The target was a DUF2384 domain-containing protein from Pseudomonadota, possibly a single domain of it, with the sequence: MSTTPHHDDFAKVLAAALEVQPDQQRAEIFIKIEPIAAFGGRTLLQLVAEGRTDAAISYLESISSGFEG

The starting binder was a nanobody (VHH) of 123 residues: QVQLQESGGGLVQAGGSLRLTCALSERDDNILELGWFRQPPGKEREFVASLKVAFSSTHYTDSVKGRFTISRDNAENTLYLQMNSLKTEDTAVYYCAARVIDPRRGGETHDYWGQGTQVTVSS

A model of the two together, with the target as the first chain:
Amino acid sequence: MSTTPHHDDFAKVLAAALEVQPDQQRAEIFIKIEPIAAFGGRTLLQLVAEGRTDAAISYLESISSGFEG
Amino acid sequence: QVQLQESGGGLVQAGGSLRLTCALSERDDNILELGWFRQPPGKEREFVASLKVAFSSTHYTDSVKGRFTISRDNAENTLYLQMNSLKTEDTAVYYCAARVIDPRRGGETHDYWGQGTQVTVSS
């Protein structure tokens, strides 16, 4: 188990978010501020802080892949 | 479990317009993406348009760009497809679809489909 801060995990989430929204500023704002109803209003950043980085990435990958694959 | 019901199909002359409607049985905060597919006679079902809830982004297959518009009305819990400048090759059964995420199970997604509505474009 890693004891380091979640900075590498944020970078992974950002990489996934950029596949959905290529504008880095908009992607970062989304990760940090946007409440996600599917997660009870938590932001993706809050999911990372809770140790749920894989859920945040899966959410973004589900959006980016979409119906078109 | 969300259920989808299409309506608004019919017979229209080439160059005409139709607006398809997809009623969703319930509001579902877990919907990631809504979309329209179509199945032309004798062909496999193909993607037409989608609307991703995140960033409200839309995407269209090339053959409908500039002619079709996907939109939603959250208050009415309804998805629309506005089809303009219809061509005979747009003849198909049109299906609406929803991709839903389960956040409690690692972000697993499930697709739900309507029963379809026939659009026939005559020359």

Residues are numbered sequentially along each chain, without an antibody numbering scheme. The site comprised helical target residues, including V20, F30, Y59, S62 and I63, and loop residues, including Q21, A37 to F39, G66 and F67. All structures and changes in binding came from prediction, and none from measurement.

At the start, the binder's CDR1 lay against target A37, A38, Y59, S62, G66 and F67. CDR2 covered target V20, Q21, F30 and I63, with binder K52 hydrogen bonding to the I63 backbone. CDR3 reached target A38, Y59, S62, G66 and F67, while framework residues F37 and F47 also met F67. Each step mutated the binder and was compared with the baseline, the best design up to that point.

The first step, D29N in CDR1, left computed binding about the same. Asparagine rested on target A37 as aspartate had. The two are similar in shape, and the negative charge appeared to matter little beside a small nonpolar residue. The baseline kept D29.

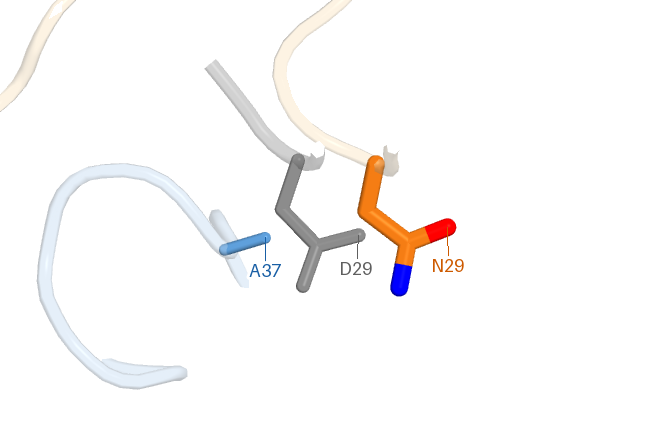
D29N beside target A37, with the old side chain in gray, the new one in orange and target residues in blue. Only one of the repeated predictions is pictured each time, with dashes for its possible hydrogen bonds; the text goes by what most predictions agree on, which may be fewer bonds.

Together, G35L, F55L and A98P were predicted to weaken binding greatly, and the model could no longer place the binder with confidence. Binder F55 had covered target V20, Q21 and F30, whereas G35 and A98 had only grazed F67. Leucine offers less surface than phenylalanine, added bulk at 35 could crowd the domain, and proline restricts the backbone. Any of these could have contributed, and none was kept.

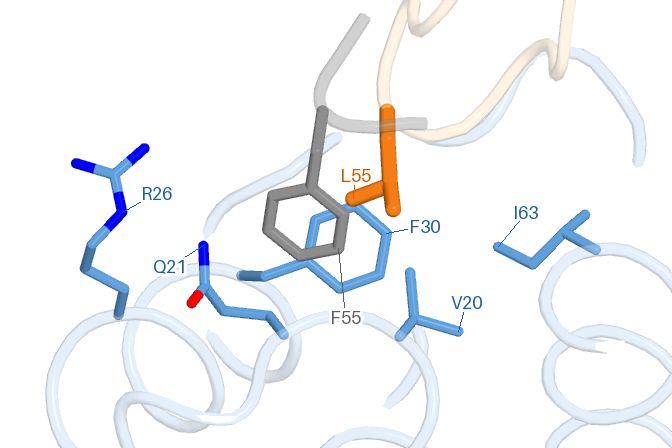
F55L with target V20, Q21, R26, F30 and I63.

A54F in CDR2 made no appreciable difference to computed binding. The phenylalanine retained alanine's contacts with target F30 and I63 and also reached E34. There seemed to be room for a larger group, but the extra contact brought no evident benefit, so the baseline was unchanged.

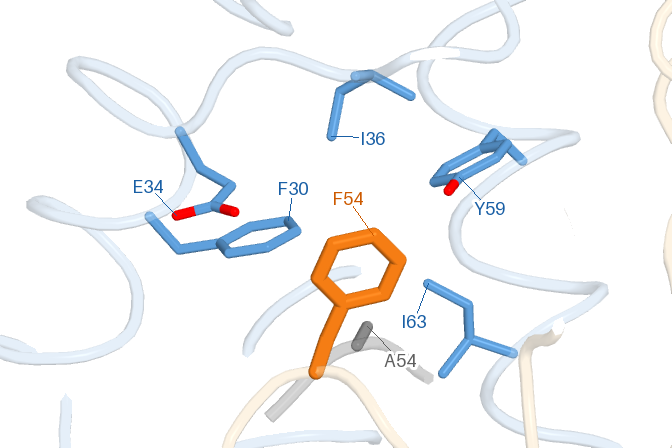
A54F among target F30, E34, I36, Y59 and I63.

With E33F in CDR1, computed binding went down. The glutamate had lain against target G66 and F67 and hydrogen bonded to the F67 backbone, a bond that a phenyl ring cannot make. Its loss was a plausible cause, although the mutant's position on the target was too uncertain to inspect. E33 was retained.

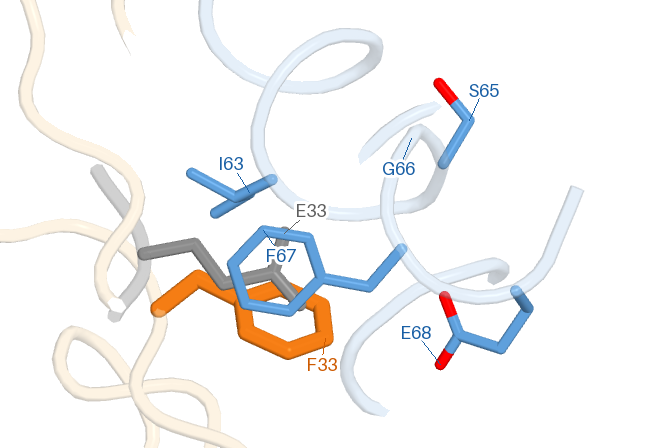
E33F near target I63, S65, G66, F67 and E68.

Computed binding held roughly level after N30H. Histidine sat against target A38 just as asparagine had, suggesting that either polar side chain could serve at this CDR1 position. The mutation was not adopted.

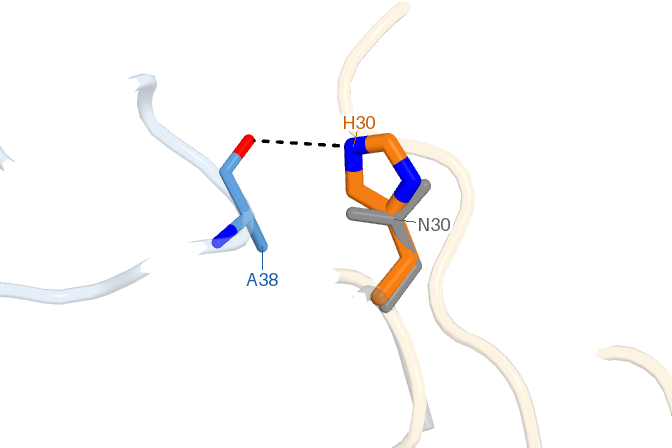
N30H next to target A38.

The pair E33D and R99Y was predicted to weaken binding and gave no reliable docked arrangement. In CDR3, R99 had hydrogen bonded to the backbone of target S62 and lain along G66 and F67. Aspartate may have been too short to reproduce the bond from binder E33 to F67, or tyrosine too rigid to follow the arginine's path. Both were discarded.

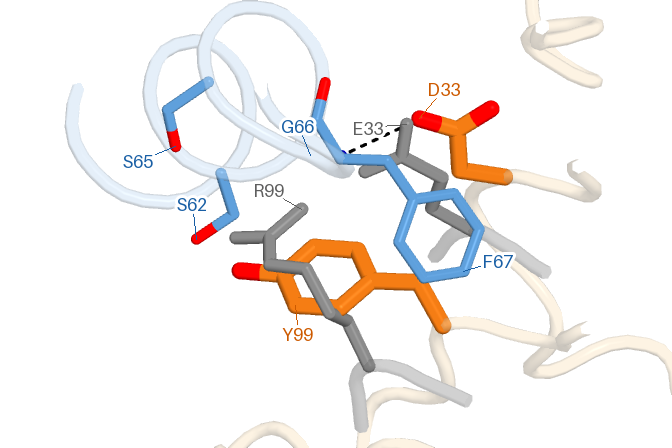
R99Y and E33D with target S62, S65, G66 and F67.

A54V with R99L was predicted to strengthen binding, and the pair entered the baseline. Valine kept the contacts with target F30 and I63, while leucine stayed on G66 and F67 but gave up the hydrogen bond to S62. Binder E33 also lost touch with target G66, and binder F47 with target E68. Both new side chains were nonpolar and faced largely nonpolar surface, which may have outweighed those losses, but their separate contributions were unknown.

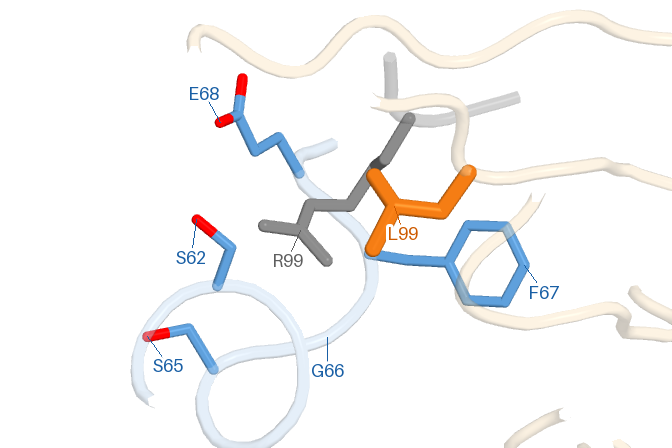
R99L with target S62, S65, G66, F67 and E68.

Computed binding went up again with D111A in CDR3, which was carried forward. Aspartate had only brushed target F67, whereas alanine settled against it. In this setting, a methyl group may have been a better neighbor for the aromatic ring than a carboxylate, which is costly to shield from water.

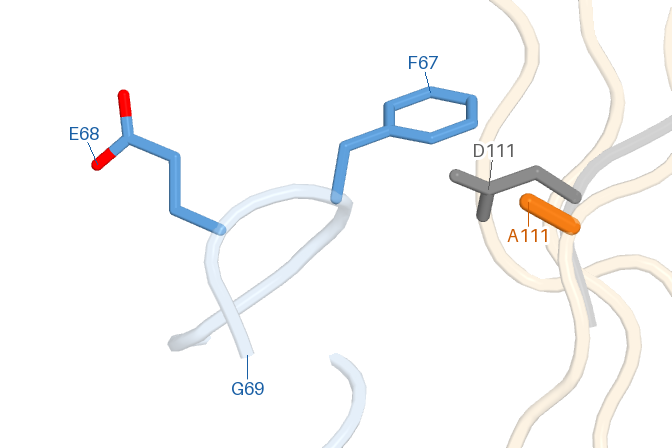
D111A near target F67, E68 and G69.

When L32I and L99Y were combined, computed binding fell sharply. Binder L32 had touched target Y59, S62 and I63, and isoleucine no longer reached Y59. Tyrosine at 99 stayed on G66 and F67 and added a hydrogen bond to the G66 backbone. However, two bonds present in the baseline disappeared, from binder N30 to the target A38 backbone and from the binder G107 backbone to target S62. The new bond apparently could not compensate for this wider disturbance, and both leucines were kept.

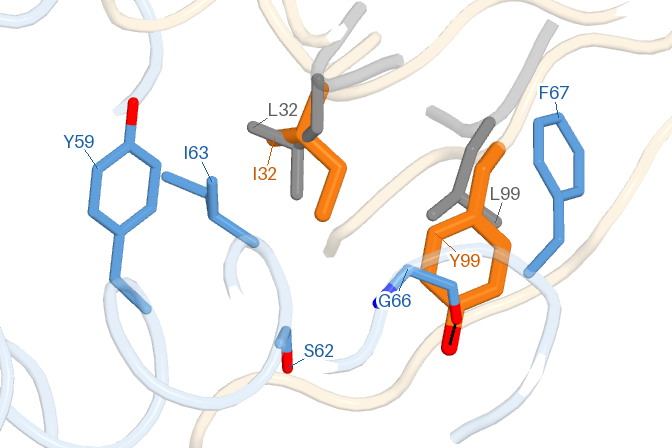
L32I and L99Y with target Y59, S62, I63, G66 and F67.

The combination of N30T, L34V and L99D was predicted to weaken binding severely, leaving the binder's placement unresolved. It replaced the asparagine bonded to target A38, shortened a residue at the fringe of F67, and introduced a charge where leucine had covered G66 and F67. That charge seemed ill suited to a nonpolar patch, but its effect could not be separated from the others. The baseline stood.

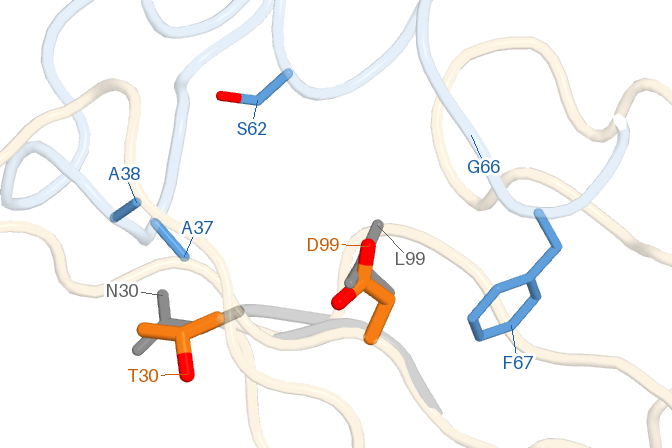
L99D and N30T with target A37, A38, S62, G66 and F67.

F55W in CDR2 lowered computed binding and was set aside. Tryptophan touched target V20, Q21 and F30, exactly as phenylalanine had, so the contacts did not explain the decline.

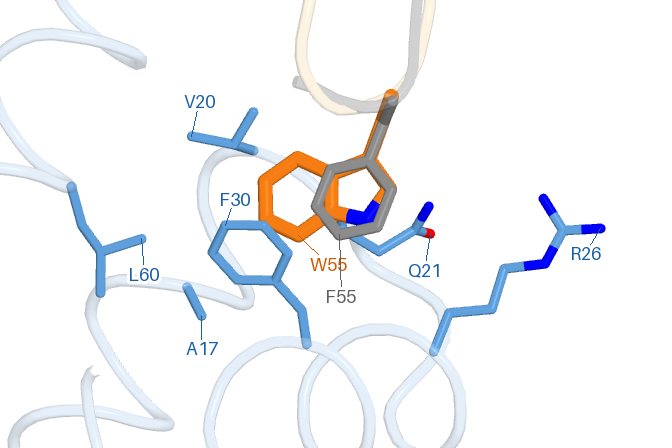
F55W among target A17, V20, Q21, R26, F30 and L60.

G35W and T109N together sent computed binding far down, and no dependable complex emerged. Binder G35 had been only marginally in contact with target F67, as had T109 with S62. As with the earlier leucine, a large side chain at 35 may have had no room, although neither substitution at that position was tested alone. Both mutations were dropped.

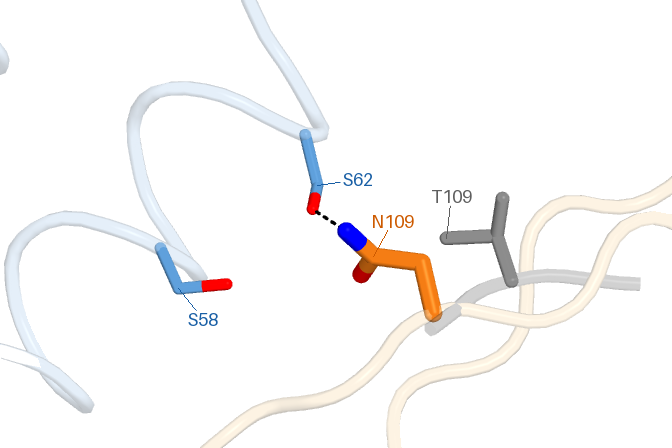
T109N near target S58 and S62.

I101Y in CDR3 was predicted to strengthen binding and became part of the baseline. Isoleucine had touched only target Y59, whereas tyrosine spanned A38, F39, Y59 and S62. The broad ring probably filled the space between the target's loop and helix, with aromatic neighbors on both sides. The gain came despite loss of the hydrogen bond between the binder G107 backbone and target S62.

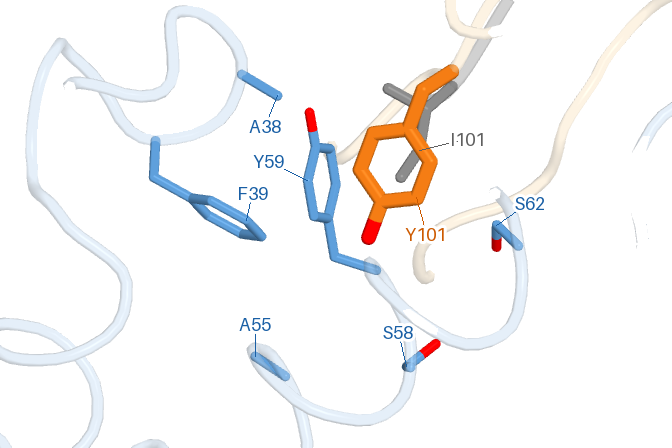
I101Y with target A38, F39, A55, S58, Y59 and S62.

A large drop in computed binding followed L32W, P103Q and T109D, which were not retained. Binder L32 had fitted against target Y59, S62 and I63, P103 had rested on A38, and T109 had skimmed S62. Tryptophan may have fitted poorly in leucine's place, and removing proline may have loosened CDR3. With no trustworthy model of the complex, these remained conjectures.

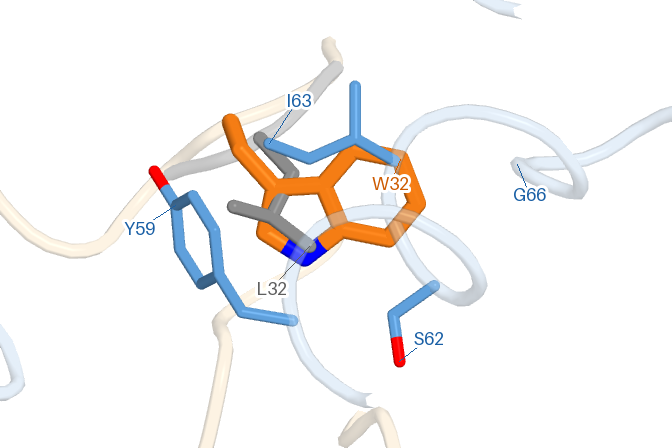
L32W with target Y59, S62, I63 and G66.

F55S with L99W was likewise predicted to weaken binding greatly, and the binder's position became uncertain. Serine removed the ring that now lay across target V20, Q21, R26 and F30, while tryptophan added considerable bulk beside G66 and F67. Either lost coverage or crowding could have accounted for the result, and the baseline was unchanged.

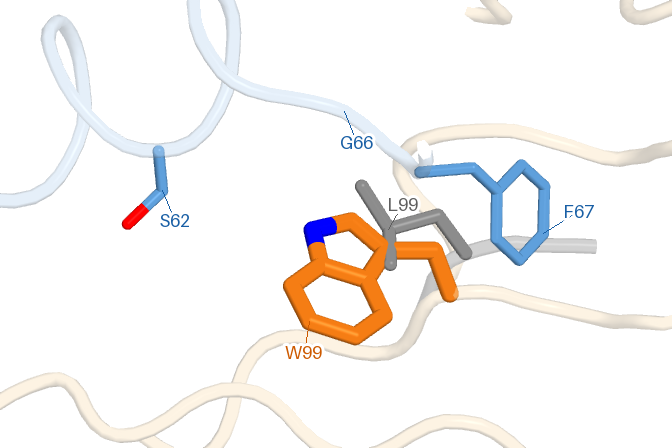
L99W beside target S62, G66 and F67.

With F55W, S57I and A111D together, computed binding went up, and all three were adopted. Tryptophan covered target V20, Q21 and F30 but lacked phenylalanine's contact with R26. Serine 57 had made no lasting contact, whereas isoleucine lay against target V20. The restored aspartate at 111 only grazed F67, as alanine also did by this stage. Since F55W alone had been unfavorable and A111D reversed an earlier gain, the new nonpolar contact from I57 was the likeliest explanation. It was not isolated, however, and the two CDR2 residues may have acted jointly.

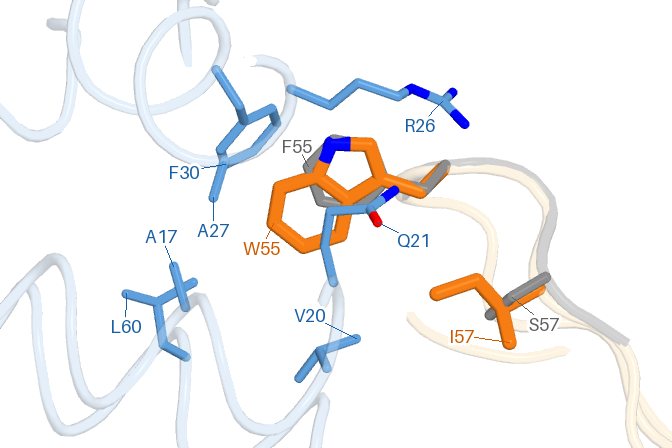
F55W and S57I with target A17, V20, Q21, R26, A27, F30 and L60.

Y101G brought computed binding down steeply and was rejected. Glycine maintained none of the tyrosine's contacts with target A38, F39, Y59 and S62. The bond from the binder G107 backbone to S62 returned without rescuing the design, supporting the inference that filling this space mattered more than that bond.

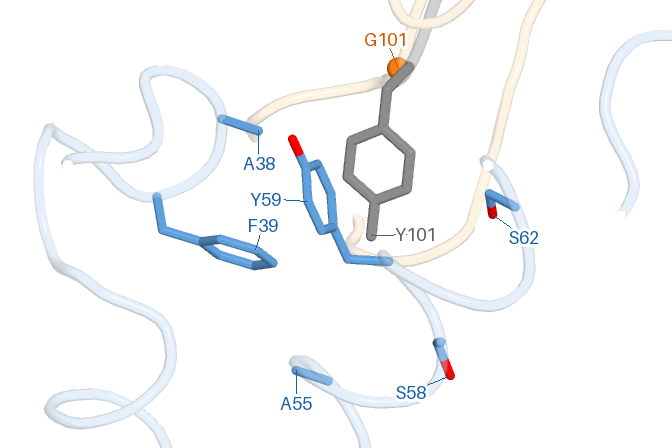
Y101G with target A38, F39, A55, S58, Y59 and S62.

The best design overall carried A54V, F55W, S57I, R99L and I101Y, with position 111 back at its original aspartate. Its predicted binding was far stronger than that of the starting nanobody, and its interface was modelled with confidence. Its sequence was: QVQLQESGGGLVQAGGSLRLTCALSERDDNILELGWFRQPPGKEREFVASLKVVWSITHYTDSVKGRFTISRDNAENTLYLQMNSLKTEDTAVYYCAALVYDPRRGGETHDYWGQGTQVTVSS

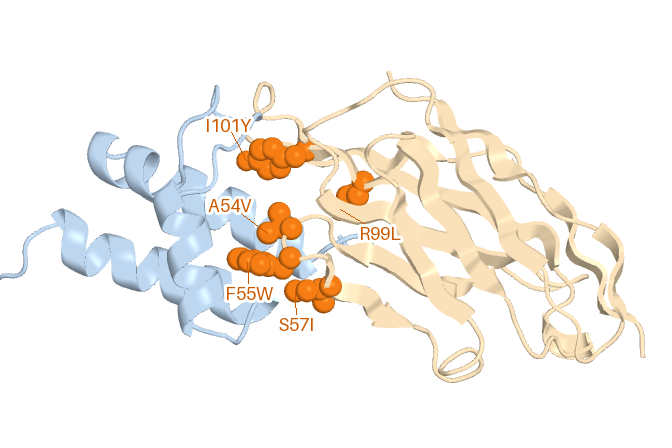
The final complex, with the target in pale blue, the binder in pale orange and the side chains that differ from the start as orange spheres.

Taken together, the predictions favored broad, mostly nonpolar coverage of this target, supported by hydrogen bonds to its backbone. The clearest preference was for a large ring at binder position 101, where tyrosine bridged target A38, F39, Y59 and S62. The patch around target V20 and F30 was best served by V54, an aromatic residue at 55 and I57, with tryptophan at 55 favored only in combination. Target F67 was enclosed by binder E33, F37, A97 and L99, while binder L32 covered Y59, S62 and I63, and P103 covered A38. Binder N30, E33 and K52 bonded to the backbones of target A38, F67 and I63, respectively, although histidine was tolerated at 30.

The predictions argued against removing the side chain at 101 or replacing the glutamate at 33 with phenylalanine. Less certainly, because the mutations came in groups, they disfavored aromatic or acidic residues at 99, bulk at 35, smaller side chains at 55 and replacement of the leucine at 32.